# Antibody Fv designs against a diatom rhodanese domain

The target was a rhodanese domain-containing protein from Cylindrotheca closterium, possibly just one domain of it, and the binder was an antibody Fv.

Target sequence: MPFASIEDIKTSLENPNTVILDVRTTPEIRMSGKIEVEGHKWYQCACGPFSRDLRLNTDAWDKNAGVIVHCRSGHRSSAAKKILEGRGFENVLDGGGYSKLKKSLGLSEK

Starting design: VH: EVQLQQSGAELVKPGASVKLSCTASGFPRTRNIYHWVKQRPEQGLEWIGRIFTKFDHIKYDPKFQGKATITADTSSNAAYLQLSSLTSEDTAVYFCARGSQSLEYWGQGTLVTVSS VL: DIVLTQSPASLAVSLGQRATISCRASESSPSYYHNYLHWYQQKPGQPPKLLIYRTSKLQSGIPTRFSGSGSRTDFTLTINPVEADDVATYYCQQTYNSIWAFGGGTKLEIK

The predicted pose of the binder on its target:
């Protein structure tokens, strides 16, 4: 239930196949920007806190690499994590909310 | 061309410290994960630890906690291994290597000899 | 703590024959552990060289007579046919945990 530690997130990012999944809406991303880490693919798929599926094809993703999921405040990312675990991903990290995750990774530039 | 160039051999006394360097050239700047590996004469390989320079994220094998200190300098594209309180057990070749899932690139190794 | 046990410690094989080197992990892992098991070759006076990564994937520039297989706790490096240039020590390595580990090594000789 708790968000992944920054230590675990940084460890996951050592694997170049780890992806970042933003489950916020397009307008939210337009307003805030996105968390992009050089060398890692970035995906977006909006979902709600009670979503039971993601409208995102993940069949080509490396199921042994990490998936770092985040949203605005952490509720939607929890739902997305459960969905991805149901698809066989064993290294899904709930990164919580956008602003705190960005700051923790040292990406807080104006 | 990708290259890892290590500093030269060291002859040191017990109780001293030594700092080894590893300089990378020809690598993409986006994924700098340096590893250090110890090999004593006629012995196997021991992983010491790694640094992911992008996040200054460092991990050590517990055997080397307090013995080894790994640092990096992104401006010079280099990583360093400092060994403290040297004993004869520290006599070895020390390799630097780079890789995120496996060790794809290796330096030539640096021999450290600890003798009284 | 994952310990990798290689067997045999040394192996003598005739030119042209098959060499088989085993690596066993002390702890089982999920079905994806094969993605974190790698093999290296080291000739005297040289740094190690990556041969096989993720159990079975051949590193660029490595001859196809090298192959890897295995799952869970039991992994194998196969050299077929063995050539004189293959005289070396071979190491397996796991990178599943944040603390990486090498096997003890297997020395290959030509008899």
């Amino acid at each position: 239930m708790p968000f992944a530690s920054i230590e675990d997130i940084k460890t996951s990012l050592e694997n170049p196949n780890t992806v970042i999944l933003d489950v916020r809406t397009t307008p939210e991303i337009r307003m805030s920007g996105k968390i992009e880490v050089e060398g890692h693919k970035w995906y977006q798929c909006a979902c709600g806190p009670f979503s039971r599926d993601l409208r995102l094809n993940t069949d080509a993703w490396d199921k042994n690499a990490g998936v770092i999921v985040h949203c605005r405040s952490g509720h939607r990312s929890s739902a997305a994590k459960k969905i991805l675990e149901g698809r066989g991903f064993e290294n899904v990290l709930d990164g919580g909310g956008y602003s705190k995750l960005k700051k923790s990774l040292g990406l807080s530039e104006k | 061309e990708v290259q890892l160039q290590q500093s030269g051999a060291e002859l040191v006394k017990p109780g001293a410290s030594v700092k080894l360097s590893c300089t990378a050239s020809g690598f993409p700047r986006t994924r700098n994960i340096y590893h250090w590996v110890k090999q004593r004469p006629e012995q196997g390989l021991e992983w010491i630890g790694r640094i992911f320079t992008k996040f200054d994220h460092i991990k050590y094998d517990p055997k080397f906690q307090g013995k080894a200190t790994i640092t990096a300098d992104t401006s010079s594209n280099a990583a360093y291994l400092q060994l403290s309180s040297l004993t004869s057990e520290d006599t070895a070749v020390y390799f630097c290597a780079r890789g995120s899932q496996s060790l794809e690139y290796w330096g030539q190794g640096t021999l450290v000899t600890v003798s009284s | 703590d994952i310990v990798l046990t290689q067997s045999p410690a040394s192996l003598a094989v005739s030119l042209g024959q098959r060499a088989t080197i085993s690596c066993r992990a002390s702890e089982s892992s999920p079905s994806y552990y094969h993605n974190y098991l790698h093999w290296y070759q080291q000739k005297p006076g040289q740094p190690p060289k990556l041969l096989i990564y993720r159990t079975s994937k051949l590193q660029s520039g490595i001859p196809t007579r090298f192959s890897g297989s295995g799952s869970r706790t039991d992994f194998t490096l196969t050299i077929n046919p063995v050539e004189a240039d293959d005289v070396a020590t071979y190491y397996c390595q796991q990178t599943y945990n944040s603390i990486w580990a090498f096997g003890g090594g297997t020395k290959l000789e030509i008899k």

The site combined a helical stretch carrying target E7, K10, T11, L13 and E14 with loops bearing N15, P16, E38, D62, N64 and E90. At the start, the binder's heavy chain (HC) covered the helix, while its light chain (LC) met the loops around N64 and E90. Numbering runs sequentially along each chain and follows no antibody scheme.

All structures and binding changes here were computed from modelled interfaces, and none was measured. Each variant was built on, and compared with, the best design so far, called the incumbent.

## 1. HC I33Y, LC Y32P and LC N35D

HC I33 packed on target E14, LC Y32 lay against target E90, and LC N35 hydrogen-bonded to target N64. Swapping in tyrosine, proline and aspartate, respectively, left a far weaker predicted binder. No reliable pose emerged. Crowding at E14, a stiffened CDR-L1 or added negative charge near acidic loops could each have contributed.

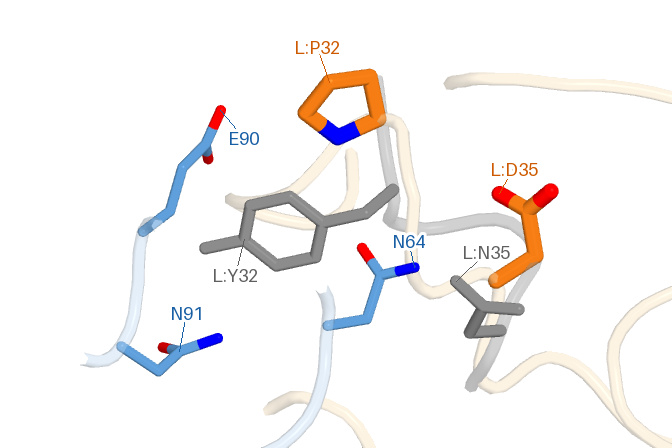
LC Y32P and N35D laid onto the earlier pose near target N64, E90 and N91, with old side chains gray, new ones orange and target residues blue. These views use one predicted model apiece and draw its polar contacts as dashes; the description keeps to bonds found in a majority of the models.

## 2. LC Y36S

LC Y36, in CDR-L1, hydrogen-bonded to the backbone of target N64. Its replacement by serine was predicted to be unfavorable for binding, and the complex could not be placed with confidence. Serine keeps a hydroxyl but holds it much closer to the main chain, probably too far from the target.

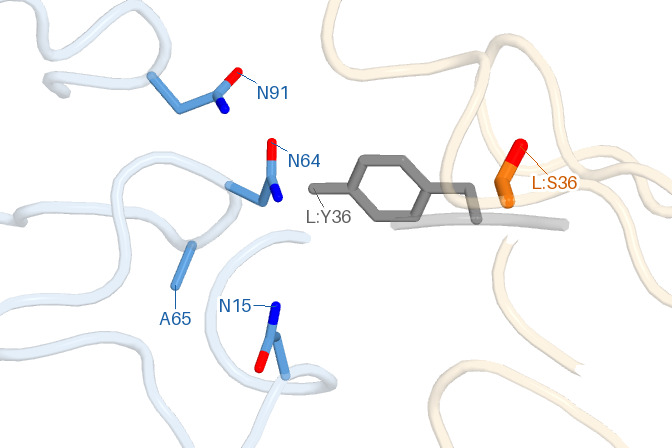
LC Y36S with target N15, N64, A65 and N91.

## 3. HC S100K and LC P30R

HC S100, in CDR-H3, grazed target E14 and P16, and LC P30 only brushed target E90. Predicted engagement of the target by the S100K and P30R variant waned. Its pose was uncertain, so contacts offered no explanation. Placing positive charges near glutamates was evidently not enough.

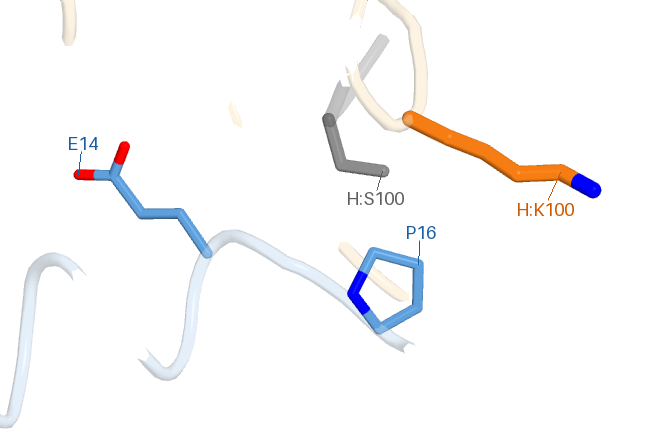
HC S100K beside target E14 and P16.

## 4. HC T30R, HC H57F and LC Y36D

HC T30 rested on target E38. HC H57, in CDR-H2, hydrogen-bonded to target E7 and packed on K10 and T11, while LC Y36 bonded to the target's N64 backbone. The three replacements were evaluated together and hurt predicted binding, leaving no dependable pose. Phenylalanine cannot make histidine's hydrogen bond, and aspartate lacks tyrosine's reach, either of which might have masked a benefit from arginine.

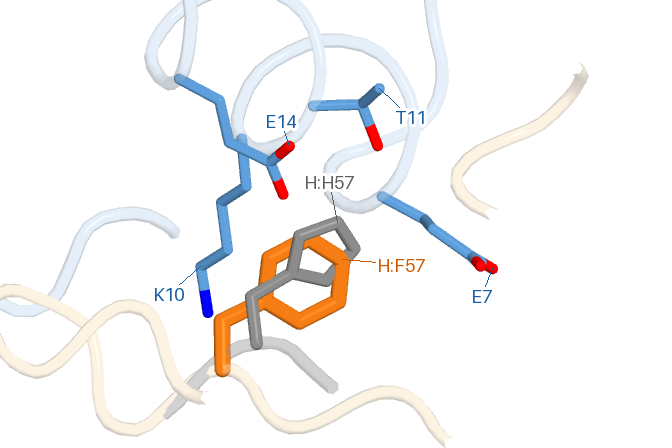
HC H57F with target E7, K10, T11 and E14.

## 5. HC F55E and LC Y32H

HC F55 sat among target K10, L13, V37 and L105, and LC Y32 packed on target E90. In the model, the mutant with glutamate and histidine at these positions looked like a step backward, with no settled binding mode. Putting a charge into a largely hydrophobic patch was the likelier cause, though it was not tested alone.

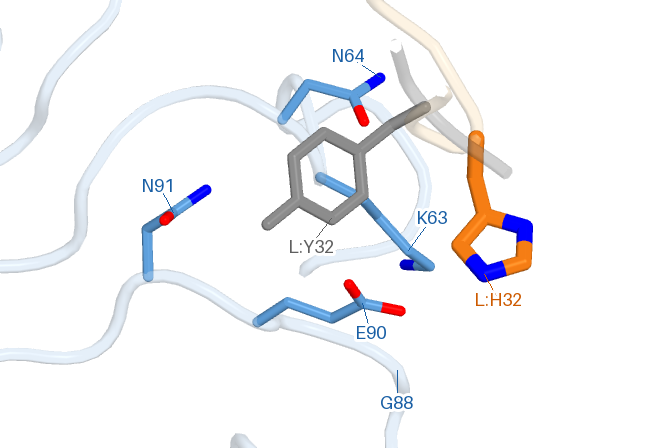
LC Y32H laid onto the earlier pose near target K63, N64, G88, E90 and N91.

## 6. HC H57F, HC I58P and LC Y36D

HC H57 bonded to target E7 and LC Y36 to the target's N64 backbone, while HC I58 had no lasting contact. Predicted binding after the three replacements deteriorated, and the docking was unresolved. H57F and Y36D were shared with variant 4, which cast suspicion on that pair, although proline may also have distorted CDR-H2.

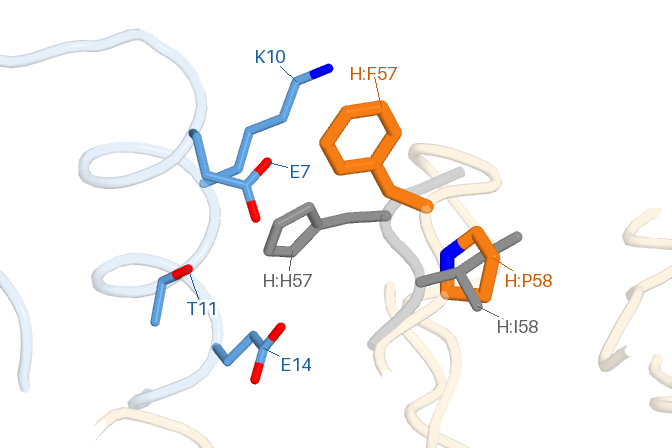
HC H57F and I58P laid onto the earlier pose near target E7, K10, T11 and E14.

## 7. LC Y32N

LC Y32 packed its ring against target E90. Swapping in asparagine made a stronger predicted binder, which became the incumbent.

LC N32 itself only grazed target N64, but its neighbors gained contacts: LC P30 packed on N64, and LC N35 and Y36 hydrogen-bonded to target D62. The salt bridge from LC R54 to D62 was lost, as was the packing of HC I33 on target E14. The smaller side chain may have let CDR-L1 settle differently. Proline and histidine had been tried here only alongside other replacements, so their own effects remained unknown.

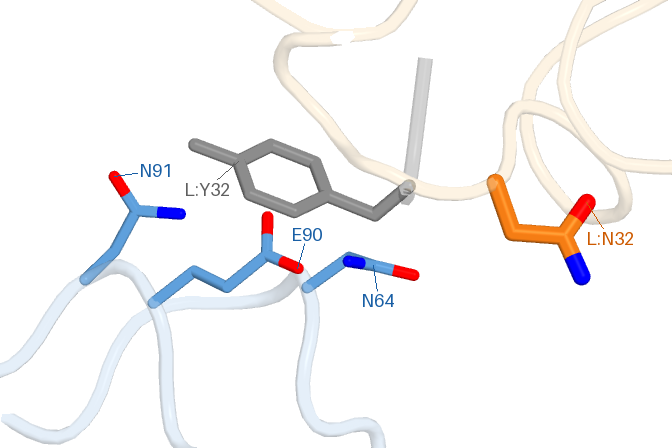
LC Y32N with target N64, E90 and N91.

## 8. LC S31G

In the incumbent, LC S31 hydrogen-bonded to target E90 through both its backbone and its side chain. Glycine here was unfavorable for computed binding and gave no trustworthy pose. Losing the hydroxyl and making the loop more flexible were both plausible costs.

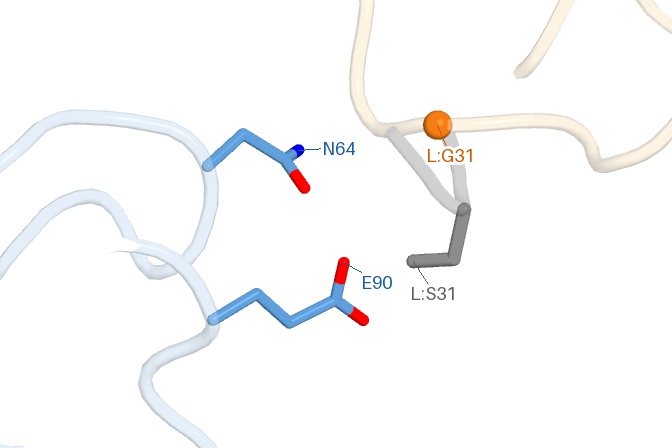
LC S31G near target N64 and E90.

## 9. HC H57D and LC S31G

HC H57 hydrogen-bonded to target E7 and packed on E7, K10 and T11, while LC S31 bonded to target E90. Modelled engagement by the H57D and S31G variant waned sharply, and its placement was unclear. The drop exceeded that for S31G alone, suggesting an added penalty from aspartate, probably through repulsion by E7 and loss of the ring's packing.

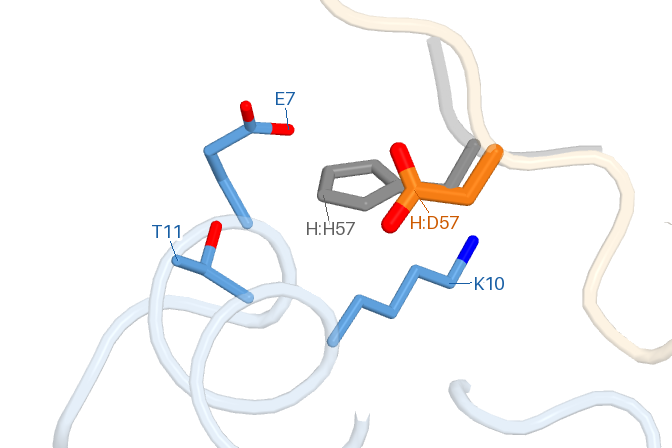
HC H57D laid onto the earlier pose near target E7, K10 and T11.

## 10. HC T30K, HC Q101L and LC S98G

HC T30 packed on target E38, HC Q101 packed on target P16, and LC S98 lightly touched target T11. Evaluated as a set, the replacements helped predicted binding, and all three passed into the new incumbent.

HC K30 added a salt bridge to E38, HC L101 covered target N15 as well as P16, and LC G98 skimmed T11 and E14. HC I33 regained target E14, and LC P30 moved from target N64 to E90. The hydrogen bonds from the LC S31 side chain to E90 and from LC N35 to target D62 disappeared. Charge pairing and broader nonpolar packing could both explain the gain, but neither was isolated.

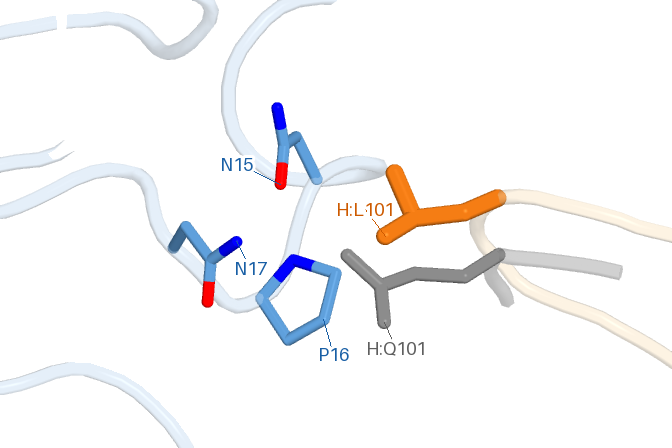
HC Q101L with target N15, P16 and N17.

## 11. HC K30P and HC F52N

HC K30 formed a salt bridge with target E38, and HC F52 packed on target L13 and E14. The proline and asparagine mutant looked like a large step backward in the prediction, and no convincing complex formed. It gave up a charge pair and an aromatic surface on the helix at once, so either loss could have been responsible.

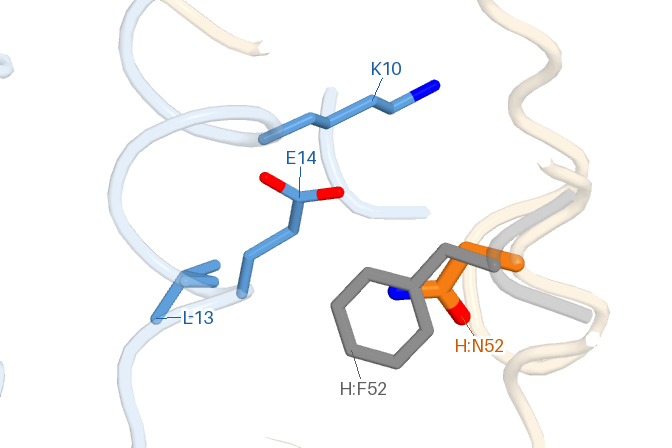
HC F52N laid onto the earlier pose near target K10, L13 and E14.

## 12. LC Y36H

LC Y36 now packed on target N15 and N64, hydrogen-bonding to N15 and to the N64 backbone. Predicted binding after its replacement by histidine deteriorated greatly. LC H36 kept only a faint contact with N64. As with serine, the shorter side chain apparently could not span the gap, even though this one was aromatic and polar.

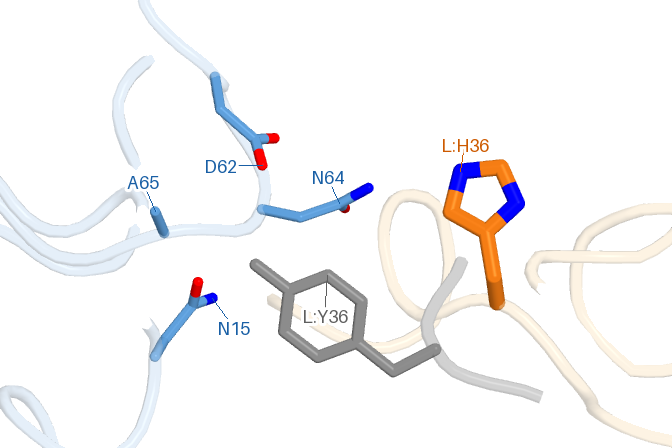
LC Y36H with target N15, D62, N64 and A65.

## 13. HC K30H, HC S100H and LC N32Q

HC K30 paired with target E38, HC S100 packed on target P16, and LC N32 grazed target K63 and N64. Swapping in the two histidines and the glutamine left a weaker predicted binder.

HC H30 made no stable contact, and LC Q32 just reached target E90. HC H100 kept P16 and gained a hydrogen bond to the target's E14 backbone. However, HC R31 lost its bonds to the target's L13 and E14 backbones and its packing on P16. The larger residue at HC 100 may have displaced this arginine, adding to the cost of the lost salt bridge.

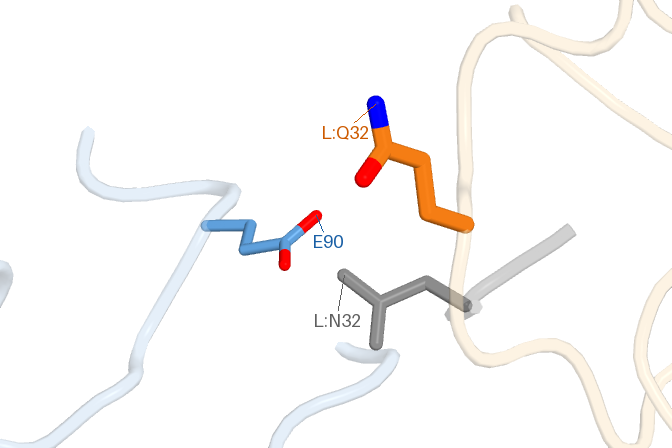
LC N32Q near target E90, with the old binder laid onto the new pose.

## 14. HC K59H

HC K59, in CDR-H2, made a salt bridge with target E7. Histidine here was strongly unfavorable for predicted binding. HC H59 merely brushed target T11, and HC H57 stopped packing on E7. Being shorter and mostly uncharged, histidine probably could not stand in for lysine at this end of the helix.

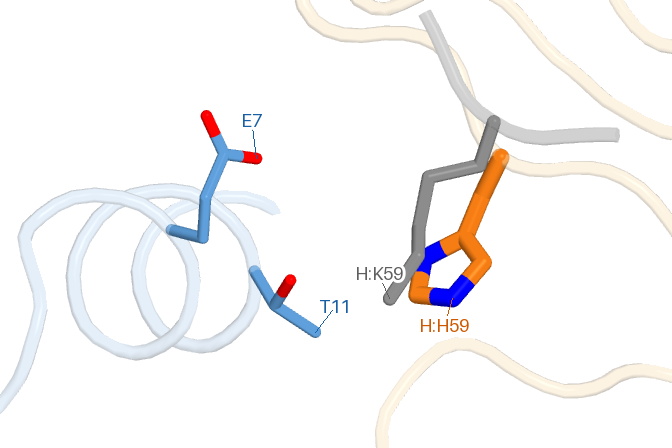
HC K59H with target E7 and T11.

## 15. HC H57N, HC L101S and LC Y36S

HC H57 held target E7, K10 and T11, HC L101 covered target N15 and P16, and LC Y36 bridged target N15 and N64. Computed engagement fell steeply when these became asparagine, serine and serine, and no pose stood out. Each replacement shrank a contacting side chain, so the loss was plausibly shared, though only Y36S had been tested alone.

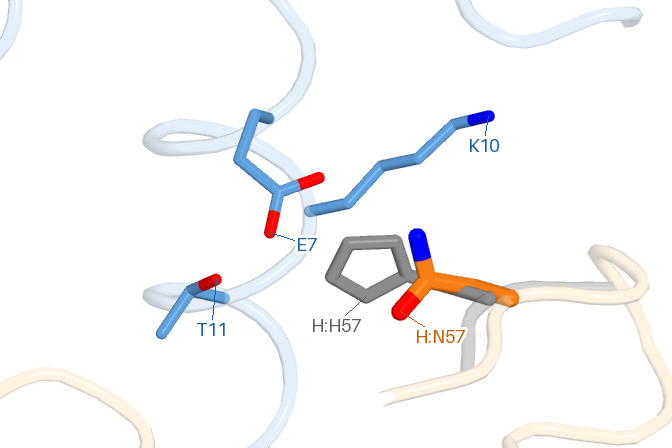
HC H57N laid onto the earlier pose near target E7, K10 and T11.

## 16. LC Y33F and LC W100R

LC Y33 had no persistent target contact, and LC W100, in CDR-L3, only grazed target E14. Evaluated together, phenylalanine and arginine helped predicted binding, and both were kept.

LC F33 packed on target N91, and LC R100 formed a salt bridge with E14, which HC R50 also engaged. HC L101 shifted from target P16 to E14, and LC Y36 lost its hydrogen bond to target N15. A second positive partner for the glutamate was a plausible source of the gain, but the new ring contact may have mattered too.

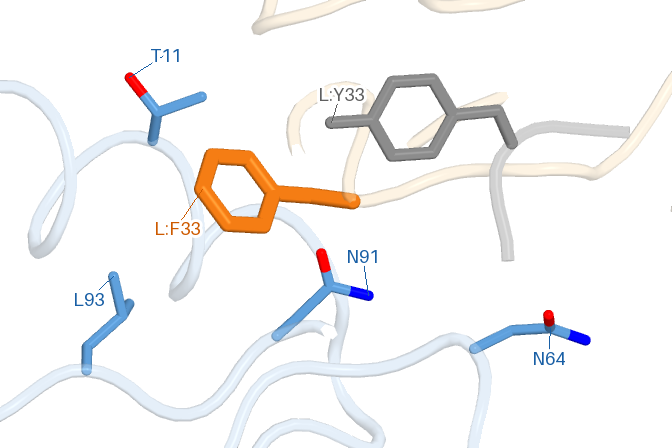
LC Y33F near target T11, N64, N91 and L93, with the old binder laid onto the new pose.

## The best design

Variant 16 was the best overall, carrying HC T30K and Q101L with LC Y32N, Y33F, S98G and W100R. Its predicted binding was far better than the starting design's, although its interface was modelled with only moderate confidence.

Final design: VH: EVQLQQSGAELVKPGASVKLSCTASGFPRKRNIYHWVKQRPEQGLEWIGRIFTKFDHIKYDPKFQGKATITADTSSNAAYLQLSSLTSEDTAVYFCARGSLSLEYWGQGTLVTVSS VL: DIVLTQSPASLAVSLGQRATISCRASESSPSNFHNYLHWYQQKPGQPPKLLIYRTSKLQSGIPTRFSGSGSRTDFTLTINPVEADDVATYYCQQTYNGIRAFGGGTKLEIK

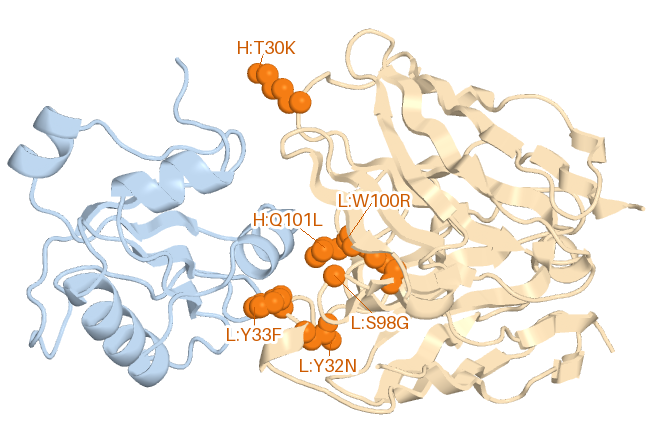
The final complex, with the target pale blue, the binder pale orange and side chains that differ from the start as orange spheres.

## What the predictions favored

The modelled interface centered on target E14, with salt bridges from HC R50 and LC R100 and packing from HC I33, F52 and L101. Beside it, HC F55 suited the largely hydrophobic patch of target K10, L13, V37 and L105, and HC R31 hydrogen-bonded to the target's L13 and E14 backbones and to H40. Several of these positions were never varied alone, so their case rested mainly on contacts.

Near target E7, the predictions favored histidine at HC 57 and lysine at HC 59, and the best design also had lysine at HC 30 facing target E38. In the final model, K59 packed on target T11 and K30 on E38 without their earlier salt bridges, so length may have counted as well as charge.

On the loop side, the predictions favored a full-length tyrosine at LC 36, which ended up bonding to target D62 and packing on N64. They also preferred serine to glycine at LC 31 and asparagine to tyrosine at LC 32, and the best design placed phenylalanine at LC 33 against target N91.

The predictions argued against shortening LC Y36 or HC K59 and against putting an acid beside target E7. More tentatively, they disfavored polar replacements for HC F52 and F55, bulky residues at HC 100 and new prolines in the binding loops.